# Design review: an antibody Fv against GemA

The target was regulatory protein GemA, from Pseudomonadota.

Target sequence: MTDRRRAMIGKLHVARQQIGMAEEDYRAMLARVGEGKTSSTTLTLPQLDRALAEMKRLGFVPKPPQKAGKRPTPTDERERYMAKVEALLADAGRPWEYADATAKRMYQIDKVAWLDLAQLRSLMVALEIEARRHGRGTEPWEK

Starting Fv: VH: QVQLVQSGAEVKKPGASVKVSCKAFGYTFLSFEIHWVRQAPGQGLEWVGWIAPYSGKTNYAQKFQGRVTMTRDTSISTAYMELSRLRSDDTAVYYCARLNQLNLRLDIWGQGTMVTVSS VL: DIQMTQSPSSVSASVGDRVTIACRASESIFNFVNWYQQRPGKAPQLLIYAASKLQSGVPSRFSGSGSGTDFTLTINSLQPEDFATYYCQQMFSRRSTFGGGTKLEIK

Here is the predicted structure of the unmutated complex.
């Protein structure tokens, strides 16, 4: 197994854990990008690349290098997540109250605007995963 | 044009009730909370409560618990505030305002409804 | 409930002046503060939200600052239309509250 291949498989594992993707959803995604294969170790390099692209579309954020330059300020990043939540609600035909109810379930916090940055990102990811399960938007495996 | 249009002025006797309406135009009524704020003559702004039009869920200032009821009719994009057992210090202009949930701001206000309570 | 203490209660100033209005929260509310302008006989209008963000259509001579418990609204180079009453509002807790208001009068 090449170092590149090992790194890609490791990234898929990290992405699955970051997103909180259920085992059966993960294997179904792998089967779709891997022409029936359900283990990341059996995918070709192009299939692994498609799987990683799909995880990024579902909200996986790769860890930046240790010597990365300027990071976005928390305010800029927060605004991007809020805009994504708004877009996901609009696509689903749901009022903002739906996202507030989700924040209440996940964190016992009544308003999305009161979430911290990590909580807000997790809520955004939860809404994006729900959208994928109901077939909203493009196919999960497409770029 | 996004706007909130309120019902006309009311004159009531102590002990009566008043129901003020707030009709939304130019936006998706179900997507935004409606807040109610009052202002007695020569006084500051006082928050009364809110209603979430989708579910009908409400939250009231403690001062008004038991006397205020907020409702809506989603078929005509209209929110209502009813205040019961009126007394002279309920004399005020009553505003409705739309909450923008992104930053929790009241970005659109109705024109206000004067409610006068006098014997 | 969170108390919002606004000062001064009134201020007299001239066109072209710079005015600062203060608002203090009884506990930390991070940046969940809005500022409103109310002209006589009119509904309030939103100026500033999230302590420092300018609402669309509001002139850049208005600015807000602060976090935690201490907040300010600043008006640079006052114009005739700026003589109004100003209110801060906290949106941090389930029950929102307003400051007592600051009346800005022409000198």
């Amino acid at each position: 197994m090449t170092d590149r291949r090992r790194a890609m498989i490791g990234k898929l594992h990290v992405a699955r854990q970051q997103i909180g993707m259920a085992e059966e959803d993960y294997r179904a995604m792998l089967a779709r990008v891997g022409e029936g294969k359900t283990s990341s170790t059996t995918l070709t390099l192009p299939q692994l690349d498609r799987a990683l692209a799909e995880m990024k579309r579902l909200g996986f954020v790769p860890k930046p290098p240790q010597k990365a330059g300027k990071r976005p300020t928390p305010t800029d990043e927060r605004e991007r997540y809020m805009a994504k939540v708004e877009a996901l609600l609009a696509d689903a035909g749901r009022p903002w109250e739906y996202a507030d109810a989700t924040a209440k379930r996940m964190y016992q916090i009544d308003k999305v605007a009161w979430l911290d940055l990590a909580q807000l990102r997790s809520l955004m990811v939860a809404l994006e995963i729900e959208a994928r399960r109901h077939g909203r938007g493009t196919e999960p495996w497409e770029k | 044009q996004v706007q909130l249009v309120q019902s006309g002025a009311e004159v009531k006797k102590p002990g009566a009730s008043v129901k003020v309406s707030c009709k939304a135009f130019g936006y998706t009524f179900l997507s935004f909370e409606i807040h109610w704020v009052r202002q007695a003559p020569g006084q500051g702004l006082e928050w009364v409560g809110w209603i979430a039009p989708y579910s009908g869920k409400t939250n009231y200032a403690q001062k008004f618990q038991g006397r205020v009821t907020m409702t809506r009719d989603t078929s005509i994009s209209t929110a209502y505030m009813e205040l019961s057992r009126l007394r002279s210090d309920d004399t005020a202009v009553y505003y409705c305002a739309r909450l923008n949930q992104l930053n929790l701001r009241l970005d659109i206000w109705g024109q206000g409804t004067m409610v006068t309570v006098s014997s | 409930d969170i108390q919002m203490t606004q000062s001064p209660s009134s201020v007299s100033a001239s066109v072209g002046d710079r005015v600062t209005i203060a608002c203090r929260a009884s506990e930390s509310i991070f940046n969940f503060v809005n500022w409103y302008q109310q002209r006589p006989g009119k509904a309030p209008q939103l100026l500033i939200y999230a302590a420092s963000k300018l609402q669309s259509g509001v002139p850049s001579r208005f600015s807000g600052s602060g976090s935690g418990t201490d907040f300010t609204l600043t008006i640079n180079s006052l114009q005739p239309e700026d003589f109004a009453t100003y209110y801060c509002q906290q949106m941090f807790s389930r029950r929102s509250t307003f400051g007592g208001g600051t009346k800005l009068e022409i000198k």

The site was largely helical, with a few loop residues. It offered nonpolar surface at M82, P95 and W96 and again at A113 and W114, among charged residues including E79, E86, E97, D100, D110 and K111. In the starting design, the heavy chain covered the W96 region, and both chains met W114.

Structures and binding outcomes here were all predictions, with no experimental measurements behind them. Each variant was compared with the template, the best design up to that point. Numbering is sequential along each chain rather than by an antibody scheme.

## 1. Light-chain position 92

Changing F to S at light-chain position 92 was predicted to strengthen binding greatly. The phenylalanine, in CDR-L3, had made a backbone hydrogen bond with the target's W114, whereas serine only grazed W114 in a shifted pose. Losing a bond does not explain a gain, but removing the bulky ring may have let the Fv settle more favorably. This variant became the template.

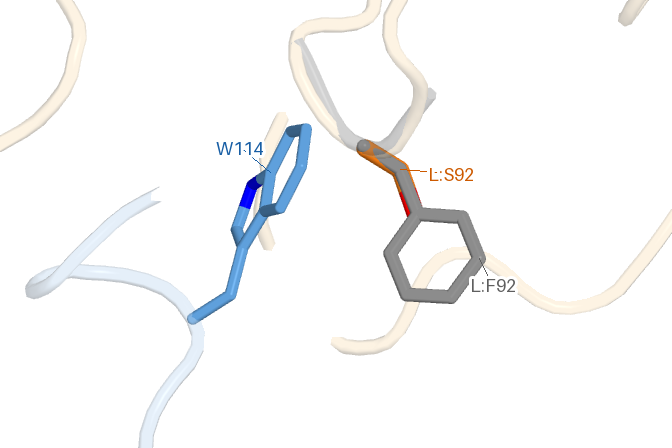
F to S at light-chain position 92 beside target W114, with the old binder laid onto the new pose, the old side chain gray, the new one orange and the target blue. Here and below, any dashes link polar atoms that lie close in one sampled model; only those that persist from model to model count as bonds in the text.

## 2. Heavy-chain positions 102 and 104

With L to F at position 102 and L to K at position 104 of the heavy chain, the Fv was far less likely to bind, by the model. These CDR-H3 leucines had covered both nonpolar patches: L102 lay against target M82, E86 and W96, and L104 against K111, A113 and W114. The variant had no reliable pose. A rigid ring may have crowded the first patch, or lysine may have been repelled by K111, but the effects could not be separated. Both leucines stayed.

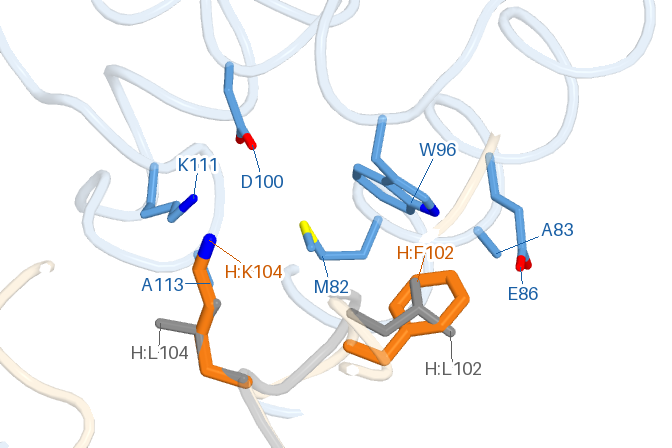
Heavy-chain L to F at position 102 and L to K at position 104, laid onto the template's pose, with target M82, E86, W96, K111 and A113.

## 3. Heavy-chain position 52

The edit A to S at heavy-chain position 52 was predicted to weaken binding. Alanine, in CDR-H2, had rested against target E97; serine hydrogen-bonded to it instead, and the pose moved. E97 already had a polar partner in heavy-chain S55, so another bond may not have repaid the cost of stripping water from a hydroxyl. The template kept alanine.

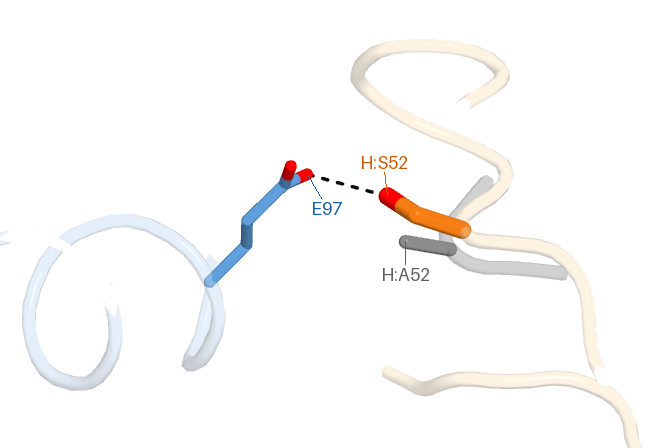
A to S at heavy-chain position 52, with target E97.

## 4. Heavy-chain position 30

By the model, L to T at heavy-chain position 30 made the Fv more likely to bind. Either residue at this CDR-H1 position only brushed target P95, but heavy-chain Y54 gained packing against target E97. The benefit may therefore have been indirect, with a smaller residue allowing the neighboring loop to sit better. T30 was carried forward.

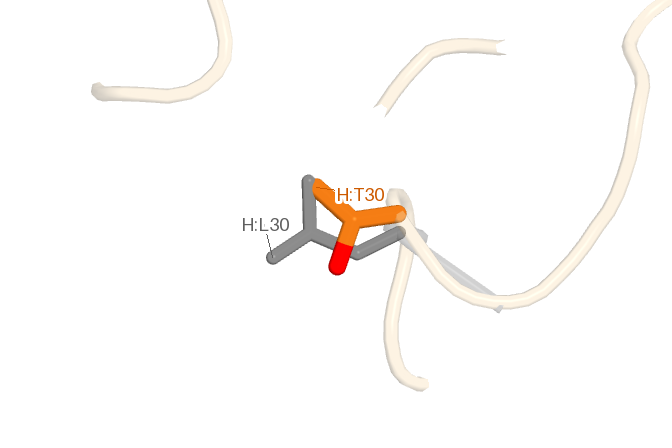
L to T at heavy-chain position 30, with no target residue near enough to draw.

## 5. Heavy-chain position 33

A large weakening of binding was predicted for E to R at heavy-chain position 33. This CDR-H1 glutamate had formed a salt bridge with target K111 while lying near the like-charged D100. Arginine could in principle have paired with D100, yet no dependable pose emerged. The attraction to K111 probably mattered more, though arginine's length may also have hurt. E33 remained.

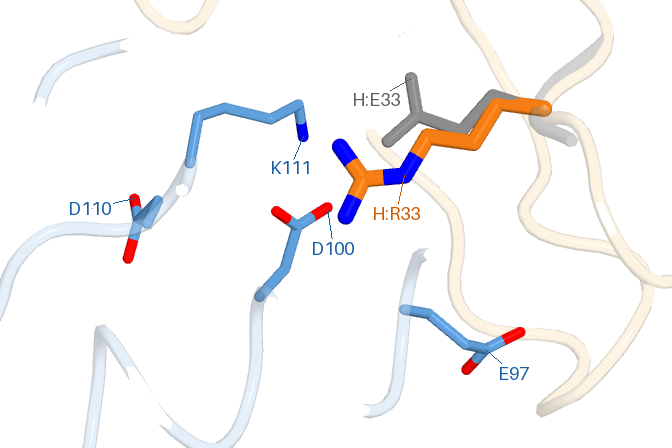
E to R at heavy-chain position 33, laid onto the template's pose, with target E97, D100, D110 and K111.

## 6. Heavy-chain positions 54 and 55

Together, heavy-chain Y to E at position 54 and S to I at position 55 were predicted to weaken binding sharply. In CDR-H2, tyrosine had packed against target P95 and E97, and both residues had hydrogen-bonded to E97. Glutamate kept only the P95 contact, while isoleucine touched target E97 and W141 without hydrogen bonds.

Elsewhere, heavy-chain S31 lost its backbone bond to target W96, F32 its packing on W96, and Q101 its bond to target D100. Putting an acid near E97 while removing its polar partners plausibly loosened the wider interface. Neither edit was kept.

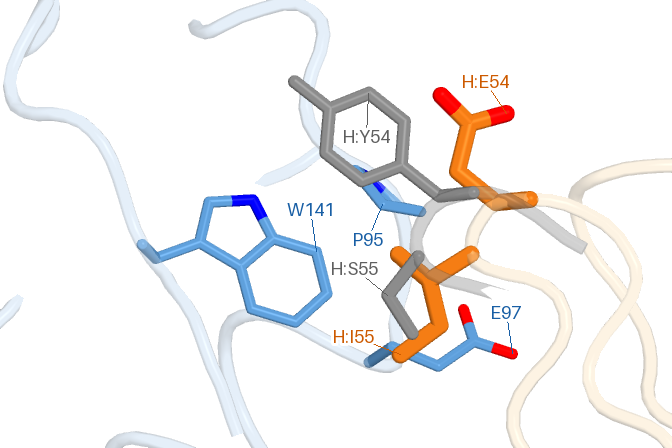
Heavy-chain Y to E at position 54 and S to I at position 55, with target P95, E97 and W141.

## 7. Light-chain position 93

The variant with S to M at light-chain position 93 was much less likely to bind, by the model. Both residues made only glancing contact with target W114, so the contacts did not explain the loss. CDR-L3 may have needed the small serine to hold its shape. The template was unchanged.

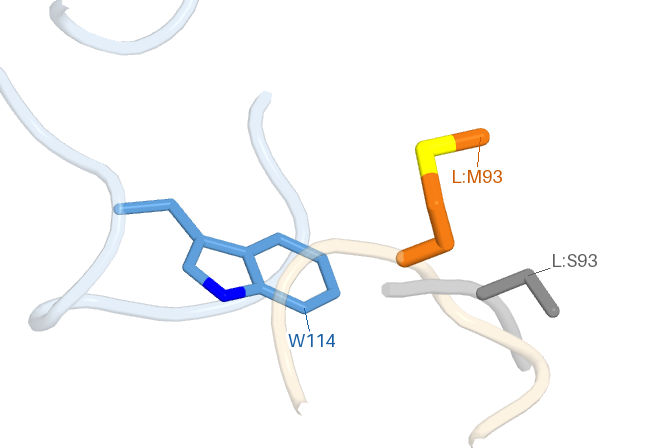
S to M at light-chain position 93, with target W114.

## 8. Heavy-chain positions 31 and 102

Pairing S to D at position 31 with L to W at position 102 in the heavy chain was predicted to weaken binding greatly. S31, in CDR-H1, had shared a backbone-to-backbone hydrogen bond with target W96, whereas aspartate scarcely reached P95 and W96. Tryptophan at 102 lay against target M82, A83 and E86 but gave up leucine's contact with W96.

The pose shifted, and heavy-chain F32 lost its packing on W96 and Y54 its backbone bond with target E97. A poorer hold on W96 seemed the likely cause, and either edit could have contributed. Both were dropped.

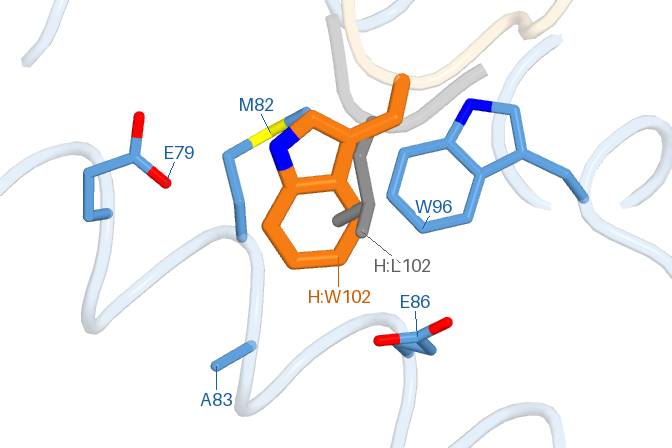
L to W at heavy-chain position 102, with target E79, M82, A83, E86 and W96.

## 9. Heavy-chain position 99 and light-chain position 92

After L to K at heavy-chain position 99 and S to V at light-chain position 92, the model judged the Fv far less likely to bind. L99, in CDR-H3, had no consistent target contact, and S92 only skimmed target W114. The variant could not be placed with confidence, leaving no contacts to explain the result. A charge within the Fv's own packing or a branched residue in CDR-L3 might have disturbed the loops. Neither was retained.

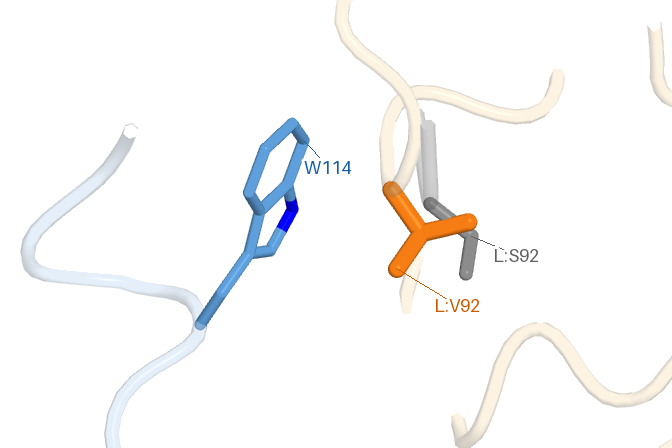
S to V at light-chain position 92, laid onto the template's pose, with target W114.

## 10. Heavy-chain position 31

Predicted binding was essentially unchanged by S to M at heavy-chain position 31. Methionine preserved the backbone-to-backbone bond with target W96 and added packing against P95. The position evidently had room for a longer neutral side chain, although the extra contact brought no clear benefit. The template kept serine.

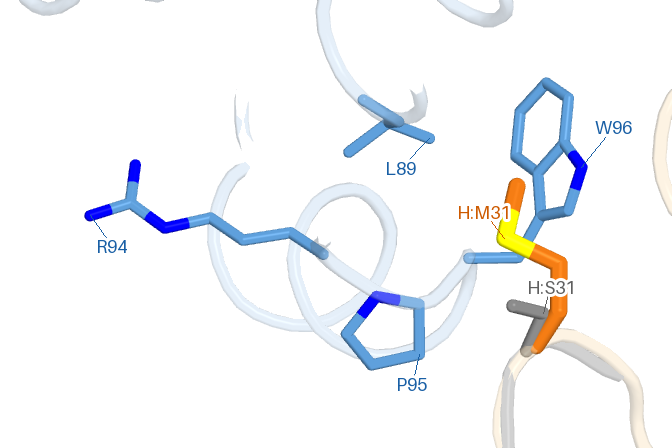
S to M at heavy-chain position 31, with the old binder laid onto the new pose, beside target L89, R94, P95 and W96.

## 11. Light-chain position 92

Changing S to M at light-chain position 92 was predicted to weaken binding severely. Like serine, methionine hardly touched target W114, but the pose moved. Since phenylalanine had also fared much worse than serine, bulk here probably interfered with how the Fv was seated. S92 stayed.

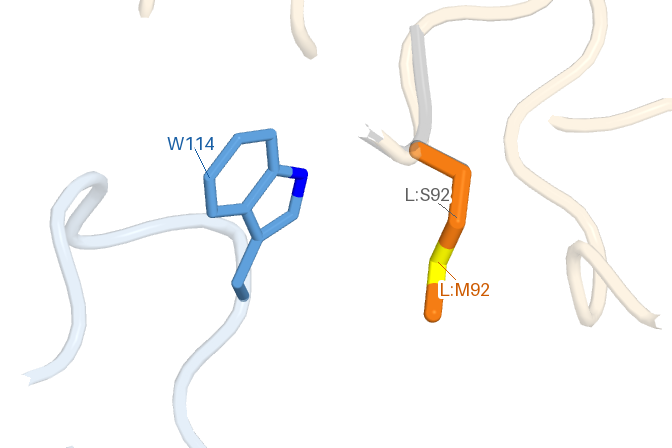
S to M at light-chain position 92, with the old binder laid onto the new pose, beside target W114.

## 12. Heavy-chain position 31

On its own, S to D at heavy-chain position 31 left the Fv far less likely to bind, by the model. The backbone bond to target W96 gave way to marginal contact with P95 and W96. As the pose shifted, heavy-chain F32 came off W96, heavy-chain Q101 lost its bond to target D100, and light-chain K53 lost its salt bridge with target E79.

Aspartate was thus enough for a large loss without the tryptophan of variant 8. Because methionine had been tolerated, negative charge near an acidic surface was a likelier cause than size. The edit was discarded.

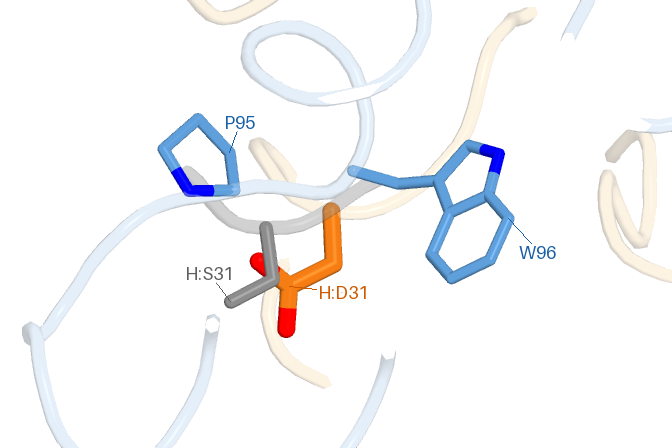
S to D at heavy-chain position 31, with target P95 and W96.

## 13. Heavy-chain position 101 and light-chain position 30

Combining Q to H at heavy-chain position 101 with F to R at light-chain position 30 was predicted to strengthen binding. In CDR-H3, histidine kept glutamine's packing on target W96 but not its hydrogen bond to D100. In CDR-L1, where phenylalanine had made no lasting contact, arginine hydrogen-bonded to the backbone of target W114. The pose also shifted. The new bond, or a ring against W96, may have helped, but neither edit was tested alone. Both entered the template.

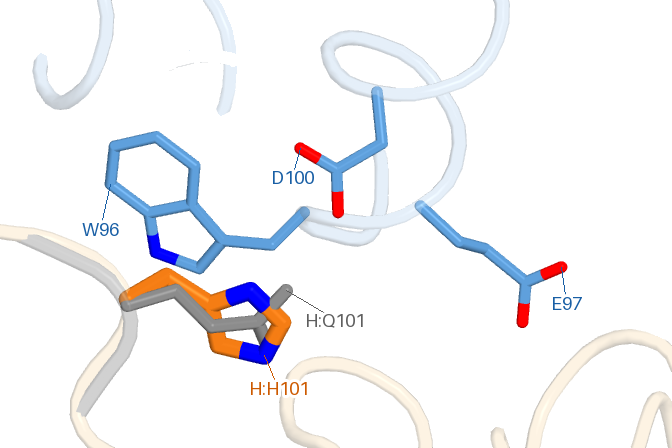
Q to H at heavy-chain position 101, with target W96, E97 and D100.

## 14. Heavy-chain positions 31 and 101

The heavy-chain edits S to E at position 31 and H to T at position 101 made the Fv much less likely to bind, by the model. Glutamate lost the backbone bond to target W96 and only brushed P95 and W96, while threonine still packed against W96. In the altered pose, heavy-chain F32 no longer lay against W96, nor L104 against target K111. The resemblance to variant 12 pointed to the acid, although threonine could have contributed. Neither edit was kept.

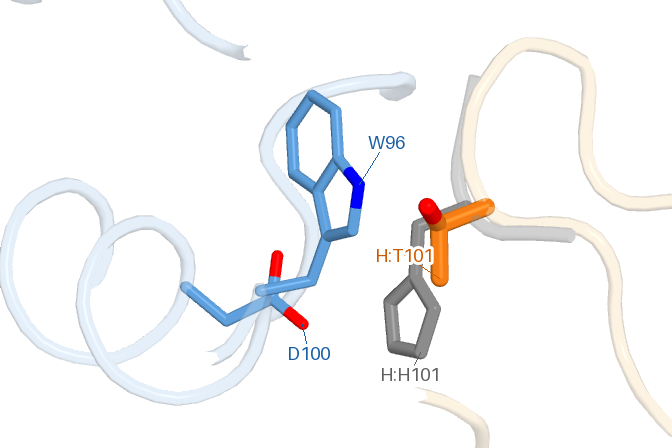
H to T at heavy-chain position 101, with target W96 and D100.

## The final design

Variant 13 was the best overall and, by the model, far more likely to bind than the starting Fv, with a confidently predicted interface. It carried heavy-chain L to T at position 30 and Q to H at position 101, plus light-chain F to R at position 30 and F to S at position 92.

Final Fv: VH: QVQLVQSGAEVKKPGASVKVSCKAFGYTFTSFEIHWVRQAPGQGLEWVGWIAPYSGKTNYAQKFQGRVTMTRDTSISTAYMELSRLRSDDTAVYYCARLNHLNLRLDIWGQGTMVTVSS VL: DIQMTQSPSSVSASVGDRVTIACRASESIRNFVNWYQQRPGKAPQLLIYAASKLQSGVPSRFSGSGSGTDFTLTINSLQPEDFATYYCQQMSSRRSTFGGGTKLEIK

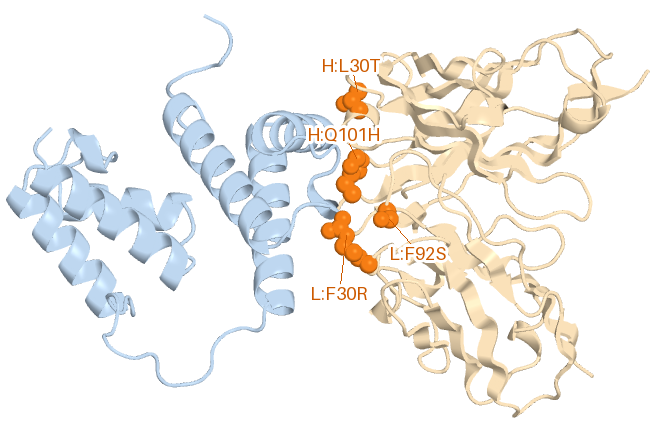
The whole final complex, with the target pale blue, the binder pale orange and side chains that differ from the start as orange spheres.

## What GemA wanted from a binder

Around target W96, the predictions favored a heavy chain with a neutral residue at 31 that preserved the backbone bond, and packing from F32, H101 and L102. Heavy-chain L104 covered the second nonpolar patch, and E33 supplied an acid for target K111. Target P95 and E97 were best served by heavy-chain A52, aromatic Y54 and hydrogen-bonding S55, with threonine preferred to leucine at 30.

On the light chain, the predictions favored small serines at 92 and 93. R30, F32 and M91 engaged target W114, while K53 and R94 paired with target E79 and D110; of these five positions, only 30 was varied.

The predictions argued against an acid at heavy-chain 31, charge reversal at 33, serine at 52, and bulk at light-chain 92 or 93. They also disfavored new charges at heavy-chain 54, 99 and 104, isoleucine at 55 and large rings at 102, though those warnings rested only on paired edits.